The target is a PqqA binding protein from Gammaproteobacteria, or possibly one domain of it. Its site combines an exposed strand edge, available for backbone pairing, with a neighbouring helical surface of nonpolar and charged side chains. The binder is a 72-residue miniprotein. All structures and binding effects described here come from prediction, with no laboratory measurement.

Target sequence: MTLTVPKMNPLFRLQFEKAQGCFVLLYPEGMVKLNESAAEILQLVDGSASVDEIHKQLQHKFPQAGDIRHDIEEFLLVAQEKRWISYV

Starting binder sequence: HPPRRAEGDLIMRAPNGRVFPLRLRAFRFRGGYVIIAPPVDELDPDETEEERATRLEIYLEAFDEFERIINQ

The predicted pose of the binder on its target:
């Protein structure tokens, strides 16, 4: 209902891999390779910014991307289901 | 047309030379893929930090190969 401020699950660490040129999520038993769009969203997930604020920041950063709100919400639902994130 | 979701095994070689399968899953997001290597069932409790770093580089190579296969 009021899923408004996402935060990273503390077992996961967002890290840039220079050799591959991509972000990954590291956790004790595995790894997730992120594409650029997923990484941009997760970089703004800090337990302080709301989904509205994340949306505004990304729309400002990528003004030519069109309406990205649904894409952000869909990704965050997947991330929550997989327990990469939770809501404050 | 690349699929919206994919799953498959890649055959990888560990630092000790042993060959093993790595099961990968992927889903499409905004024209690219997010790729997941699942938890391993058993970690070597004596694995050094250098060995762990090498294992993680093997995972990254596996991700690149899996993405190439998906996009064919």

In the starting design, the binder's third strand pairs with target Met31 and Lys33, and its helix lies over the same residues. Its second strand and the following loop face the target's helices. Each mutant is made from the incumbent, the best design so far, and compared with it.

The binder is altered by p.Gly32Ile and p.Tyr33Arg, and its predicted grip loosens greatly. Both third-strand residues originally just graze the target near Asn35, and the mutant cannot be placed reliably. A branched side chain may not fit where glycine sat, though either substitution could be responsible.

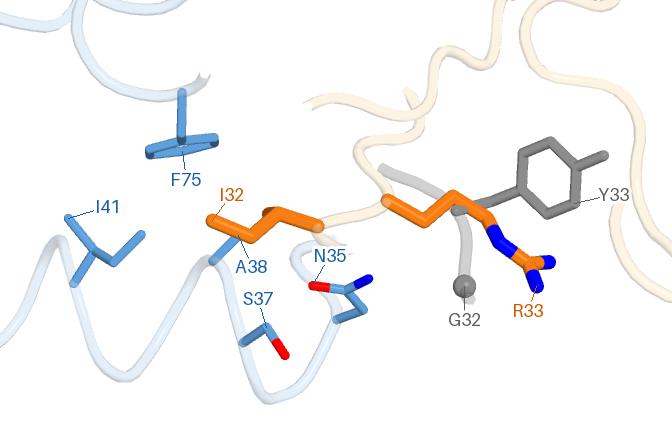
The p.Gly32Ile, p.Tyr33Arg mutant is laid onto the earlier pose near target Asn35, Ser37 and Ala38, with old side chains gray, new ones orange and target residues blue. The close-ups each come from a single predicted structure, whose polar contacts are dashed; only those that persist from model to model count as bonds in the text.

The model indicates that p.Phe29Leu with p.Ile35Met severely weakens the interface. Binder Phe29, on the second strand, nestles among target Ser37, Ala38, Ile41, Asp71 and Phe75, while its backbone hydrogen-bonds to Asn35. Leucine reaches only target Glu74 and Phe75, suggesting that it underfills this pocket. Binder Met35 keeps the backbone pairing with target Lys33 but loses the side-chain contact.

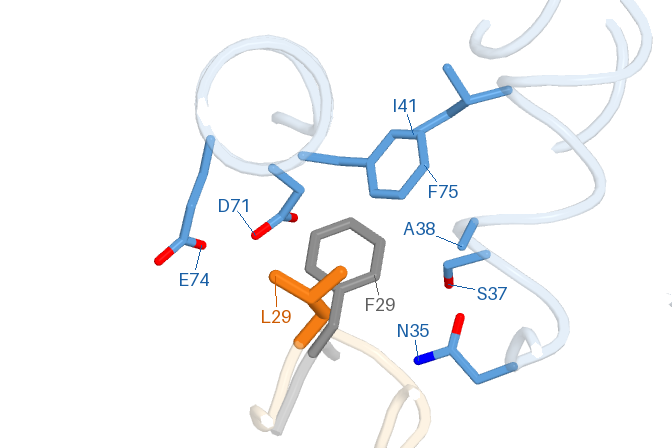
Binder p.Phe29Leu is shown with target Ile41, Glu74 and Phe75.

With p.Tyr33Glu, p.Val34Ile and p.Leu56Ala, the binder is expected to bind less strongly. Binder position 33 stays peripheral, and Ile34 exchanges target Trp84 for Leu34, Ala38 and Phe75. On the binder's helix, alanine all but loses the contact that Leu56 made with target Met31, possibly uncovering nonpolar surface.

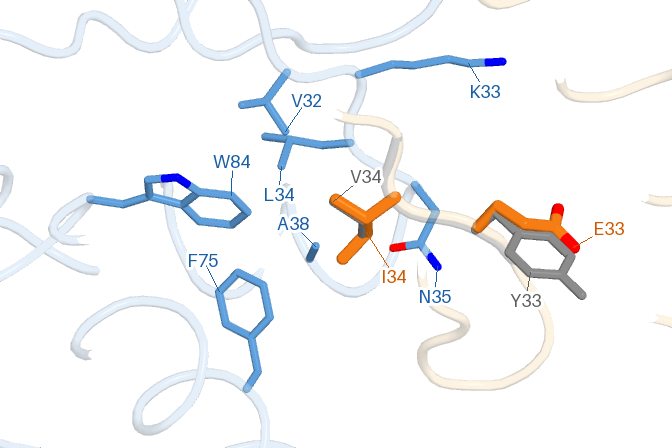
Binder p.Val34Ile and p.Tyr33Glu are shown with target Leu34, Phe75 and Trp84.

For p.Phe29Asp with p.Tyr59Leu, predicted binding falls steeply. Aspartate hydrogen-bonds to target Asn35 but abandons the pocket, where a carboxylate would be ill suited to Ile41, Phe75 and the like charge of Asp71. Binder position 59 also shifts from target Met31 to Gly30, so the cost may be shared.

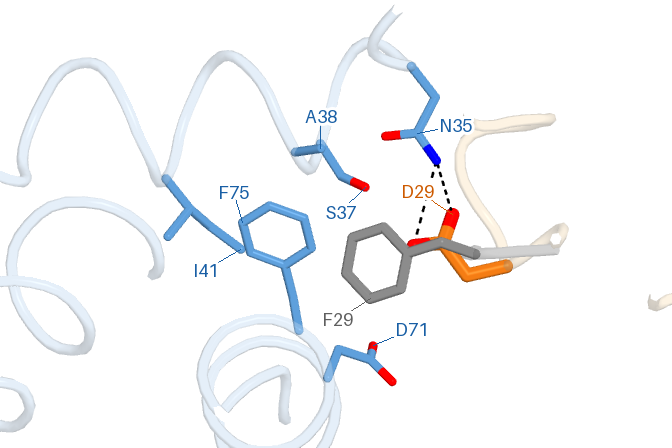
Binder p.Phe29Asp is shown with target Asn35, Ile41, Asp71 and Phe75.

Compared with the incumbent, p.Phe27Ile and p.Leu60Phe produce about equivalent computed binding. Binder Phe27, on the second strand, covers target Val78, Lys82 and Trp84, a patch that isoleucine scarcely reaches. On the binder's helix, Phe60 retains target Glu17, Gln20 and Met31 and adds Cys22, Val24 and Lys33. A gain may be offsetting a loss.

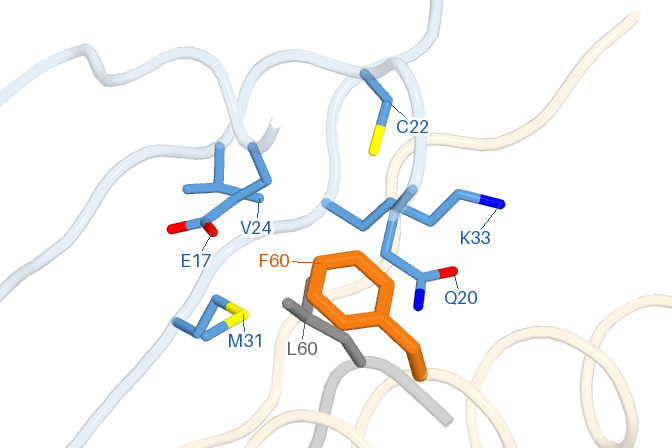
Binder p.Leu60Phe is shown with target Gln20, Cys22, Val24 and Met31.

The binder receives p.Ala37Met and p.Asp64Glu, and its modelled grip stays much as it was. Binder Met37 preserves the backbone bonds to target Tyr27 and Met31 and adds contact with Gly30. Binder Glu64 gives up the salt bridge that aspartate made with target Lys33, which appears dispensable in this combination.

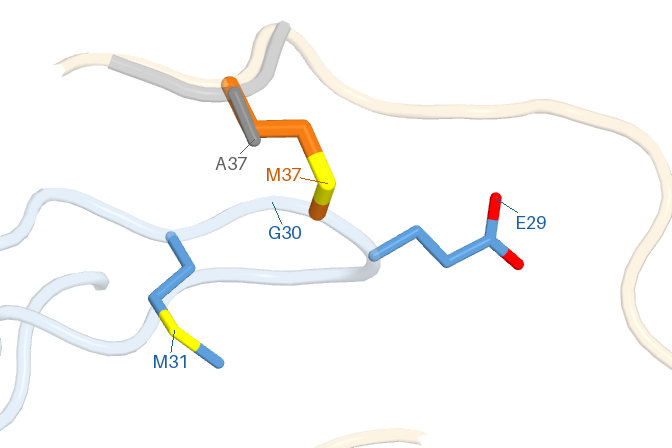
Binder p.Ala37Met is shown with target Glu29, Gly30 and Met31.

According to the model, p.Phe27Gln, p.Ala37Val and p.Phe63Arg greatly weaken the interface. No dependable arrangement emerges, so explanations rest on the old contacts. Glutamine puts a polar group where a ring met target Val78 and Trp84, and valine adds branching at the strand pairing. Arginine replaces a helix residue lying against target Met31, Val32 and Lys33, whose charge could repel it.

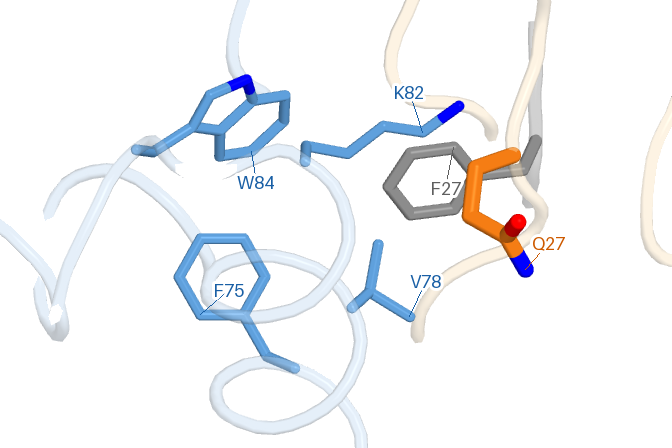
Binder p.Phe27Gln is shown with target Val78, Lys82 and Trp84.

Given p.Tyr33Glu and p.Pro39Arg, the binder is predicted to bind far less strongly. Binder Glu33 again makes little contact. Binder Pro39 rested against target Tyr27 and Glu29; arginine pairs with the Glu29 backbone but leaves Tyr27 and forms no salt bridge. Binder Leu60 also loses target Met31, hinting at a wider shift.

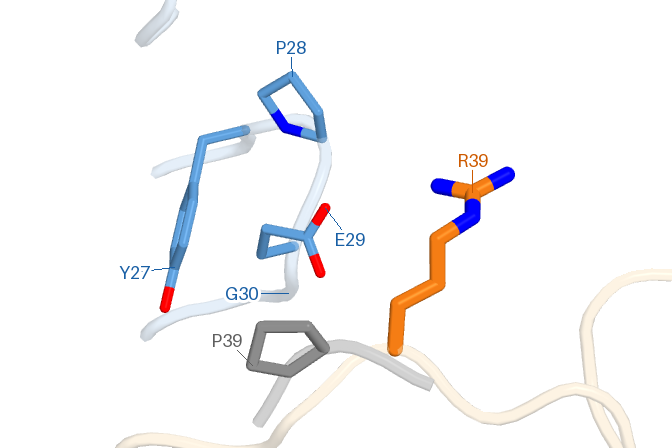
Binder p.Pro39Arg is shown with target Tyr27, Pro28 and Glu29.

With p.Arg30Gln and p.Tyr33Phe, computed binding goes down. The binder's loop still touches target Ser37 and Asp71, but its salt bridge to Asp71 becomes a neutral hydrogen bond. Since binder position 33 remains marginal, the lost charge pairing is the likelier cause.

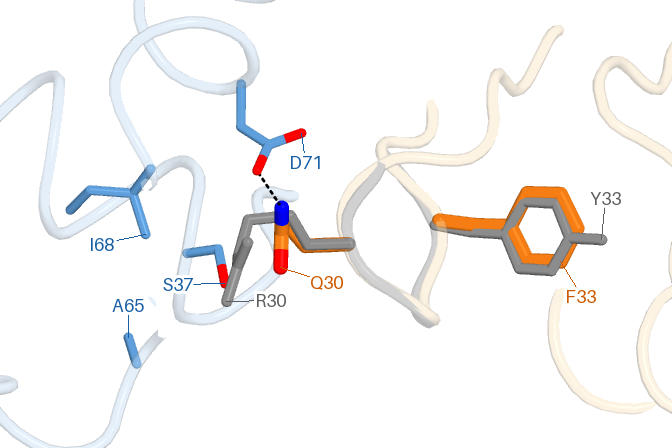
Binder p.Arg30Gln and p.Tyr33Phe are shown with target Ser37 and Asp71.

Relative to the incumbent, p.Phe29Trp and p.Phe63Ile yield similar predicted binding. Tryptophan retains the pocket contacts of phenylalanine and adds a hydrogen bond to target Glu74, so a larger ring evidently fits. Binder Ile63 keeps target Met31 and Lys33 while releasing Val32.

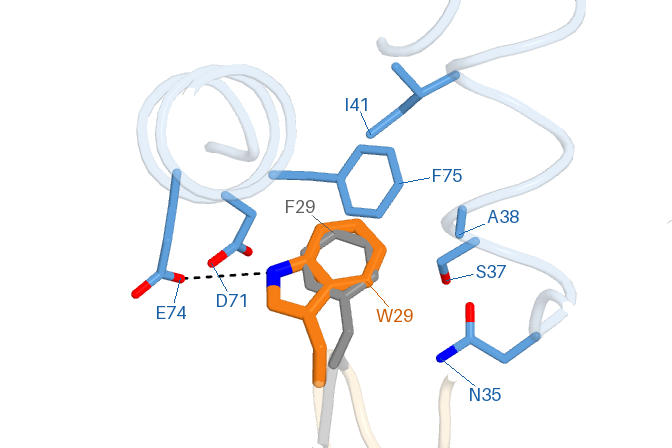
Binder p.Phe29Trp is shown with target Ile41, Glu74 and Phe75.

The binder is changed by p.Phe29Tyr, p.Arg30Asn and p.Val34Trp, and its predicted hold is much loosened. The model settles on no trustworthy complex. Asparagine cannot supply the salt bridge to target Asp71, tryptophan may crowd target Trp84, and the tyrosine hydroxyl may not suit the pocket. Their effects cannot be separated.

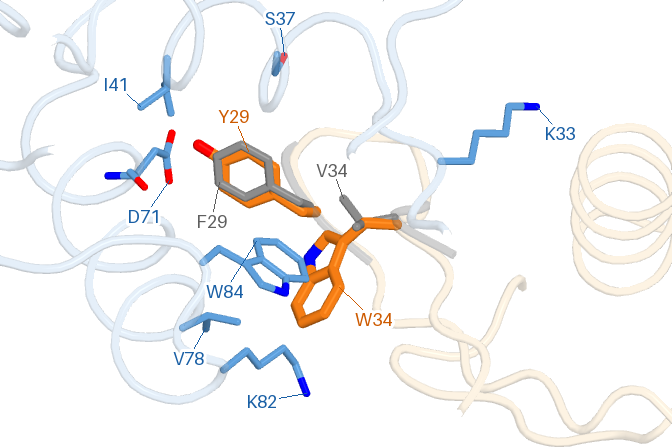
The mutant is laid onto the earlier pose, showing binder p.Phe29Tyr and p.Val34Trp near target Ile41, Asp71 and Trp84.

The model finds that p.Ala37Tyr, p.Pro38Val and p.Phe63Met strengthen the interface, and this mutant becomes the incumbent. Binder Tyr37 keeps its backbone bonds and adds target Gly30. Val38 loses the faint target contacts of proline, while Met63 lies against target Met31 and Lys33 but not Val32. These changes hardly explain the gain; valine may suit the strand better, or flexible methionine may seat the helix more comfortably.

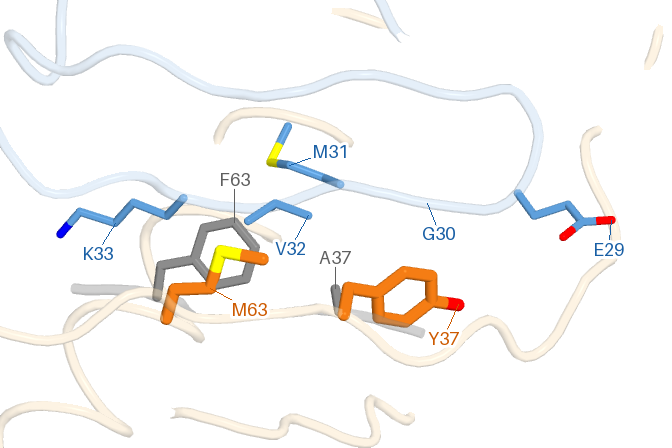
Binder p.Ala37Tyr and p.Phe63Met are shown with target Gly30, Met31 and Lys33.

If this incumbent takes p.Ile35Phe and p.Leu60Phe, it is expected to bind much less strongly. Binder Phe35 gains side-chain contact with target Lys33, and Phe60 again extends to target Cys22 and Val24. However, binder Leu56 loses target Met31, and binder Glu67 its salt bridge to Lys33. Phe60 was tolerated earlier, so the combined bulk may be displacing the helix.

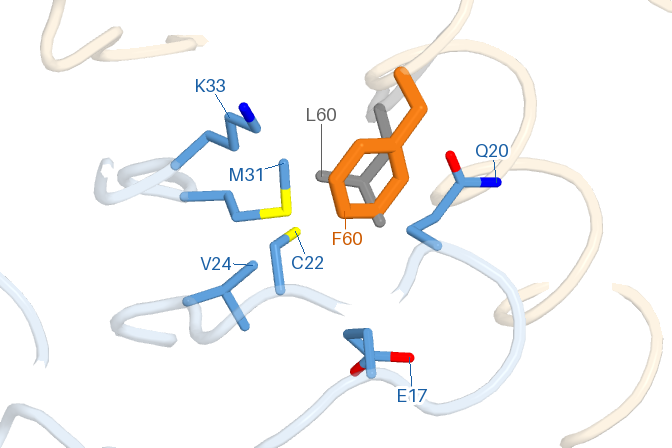
Binder p.Leu60Phe is shown with target Cys22, Val24, Met31 and Lys33.

For p.Phe27Leu, p.Arg52Tyr and p.Met63Leu, modelled binding declines. Leucine, like isoleucine before it, falls short of the patch around target Val78 and Trp84, this time without a larger residue at binder position 60 that might compensate. Binder Tyr52 removes a like-charge approach to target Arg13 but touches little, and Leu63 keeps the partners of methionine.

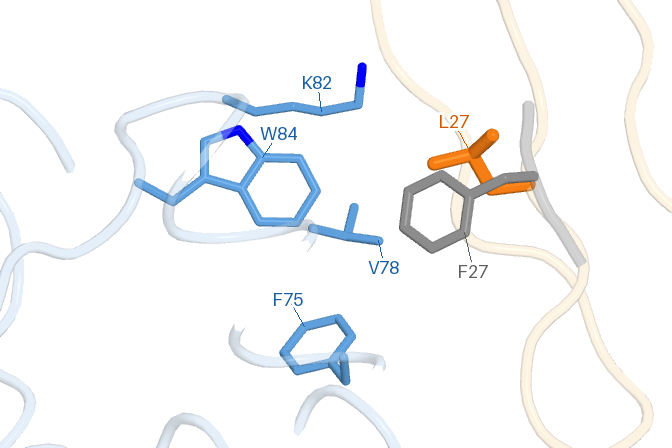
Binder p.Phe27Leu is shown with target Phe75, Val78, Lys82 and Trp84.

Against the incumbent, p.Arg30His, p.Ile36Lys and p.Asp41Gly produce far looser predicted binding. Histidine hydrogen-bonds to target Ser37 and Asp71 without the salt bridge. Binder Ile36 lay against target Val32, Lys82 and Trp84; lysine keeps only Val32 and brings positive charge near Lys82, probably at a cost. Binder Gly41 forfeits only a glancing contact with target Glu29.

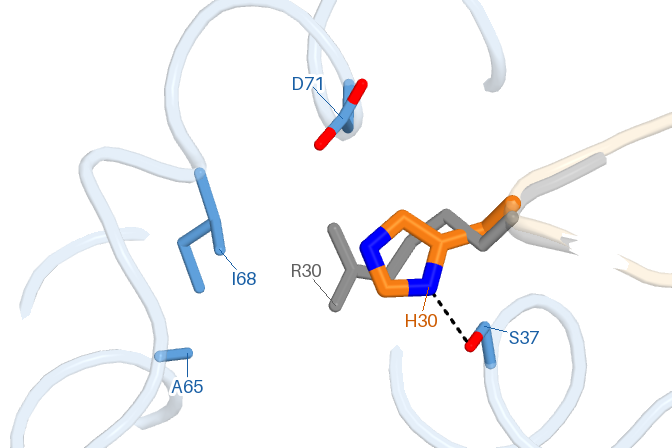
Binder p.Arg30His is shown with target Ser37, Ile68 and Asp71.

The binder is altered by p.Ile35Thr, p.Pro39Ala and p.Leu60Ile, and its computed grip slackens. Binder Thr35 keeps the backbone pairing with target Lys33, and Ala39 gains one with target Glu29. Binder Ile60 trades target Lys33 for Cys22 and Val24. The contacts offer no clear explanation, although isoleucine generally favors helices less than leucine does.

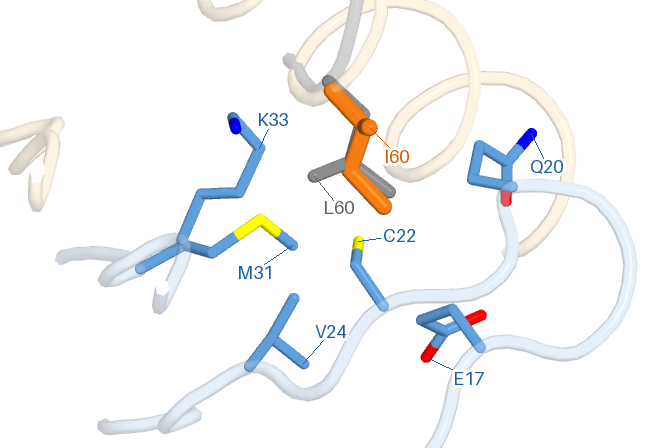
Binder p.Leu60Ile is shown with target Cys22, Val24, Met31 and Lys33.

The model indicates that p.Ile35Phe with p.Tyr37Ala strengthens the interface, making this mutant the incumbent. Binder Phe35 again lies against target Lys33, whose long aliphatic stem suits a ring. The restored Ala37 keeps its pairing with target Met31 but loses Tyr27 and Gly30, while binder Tyr59 gains target Gly30 and Met63 gains Val32. Phe35 may need smaller residues at binder positions 37 and 60, though no mutant tests it alone.

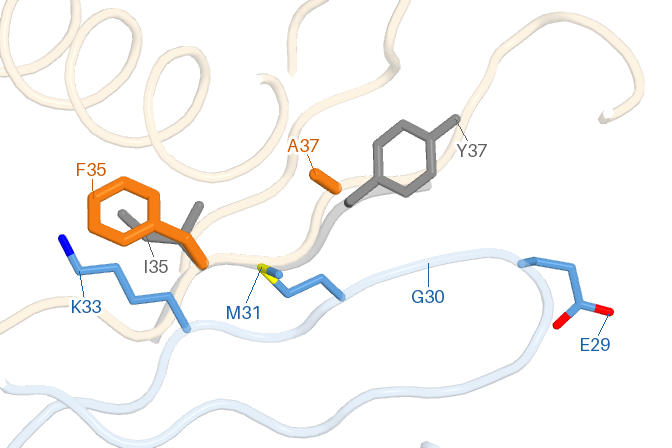
Binder p.Tyr37Ala and p.Ile35Phe are shown with target Gly30, Met31 and Lys33.

With p.Phe35Lys and p.Arg52Phe, the binder is predicted to bind about as strongly. Lysine preserves both backbone and side-chain contact with target Lys33 despite their like charges, so a ring appears unnecessary here. Binder Phe52 makes no lasting target contact, and a new salt bridge from binder Arg4 to target Glu74 may offset some repulsion. The incumbent stands.

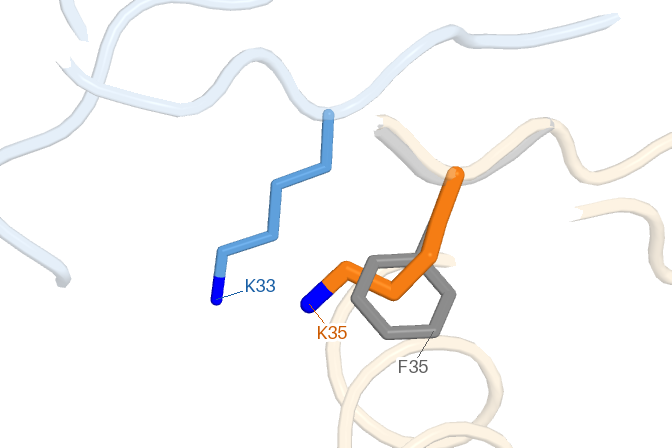
Binder p.Phe35Lys is shown with target Lys33.

The best design overall carries p.Ile35Phe, p.Pro38Val and p.Phe63Met. Its interface is confidently modelled, and it is predicted to bind far better than the starting design.

Final binder sequence: HPPRRAEGDLIMRAPNGRVFPLRLRAFRFRGGYVFIAVPVDELDPDETEEERATRLEIYLEAMDEFERIINQ

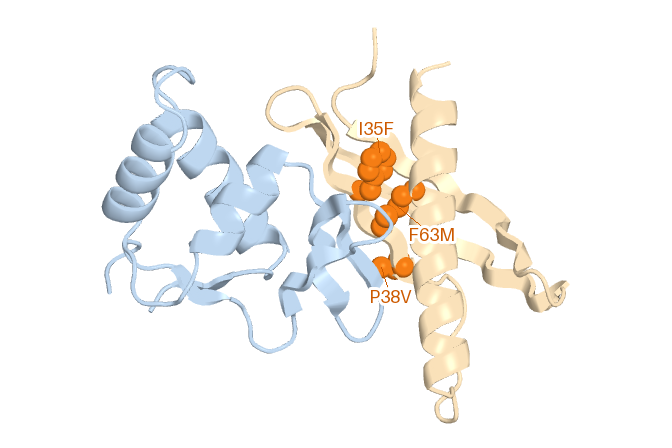
The final complex shows the target in pale blue and the binder in pale orange, with side chains that differ from the start as orange spheres.

For this target, the predictions favor a strand whose backbone pairs with target Met31 and Lys33, here through binder positions 37 and 35. Beside it, they favor phenylalanine or tryptophan at binder position 29 for the pocket at target Ile41 and Phe75, and arginine at 30 for target Asp71. Phenylalanine at binder position 27 and isoleucine at 36 suit the patch around target Lys82 and Trp84. On the binder's helix, Leu56, Tyr59, Leu60 and a nonpolar residue at 63, methionine in the best design, cover target Met31.

Because the substitutions came in groups, the cautions are inferences. The predictions disfavor smaller or acidic residues at binder position 29, loss of the charge at 30, positive charge at 36 or 63, and bulky rings at 35, 37 and 60 together. Mutants that replace binder Gly32 or Pro39 also fare worse, so both are best retained.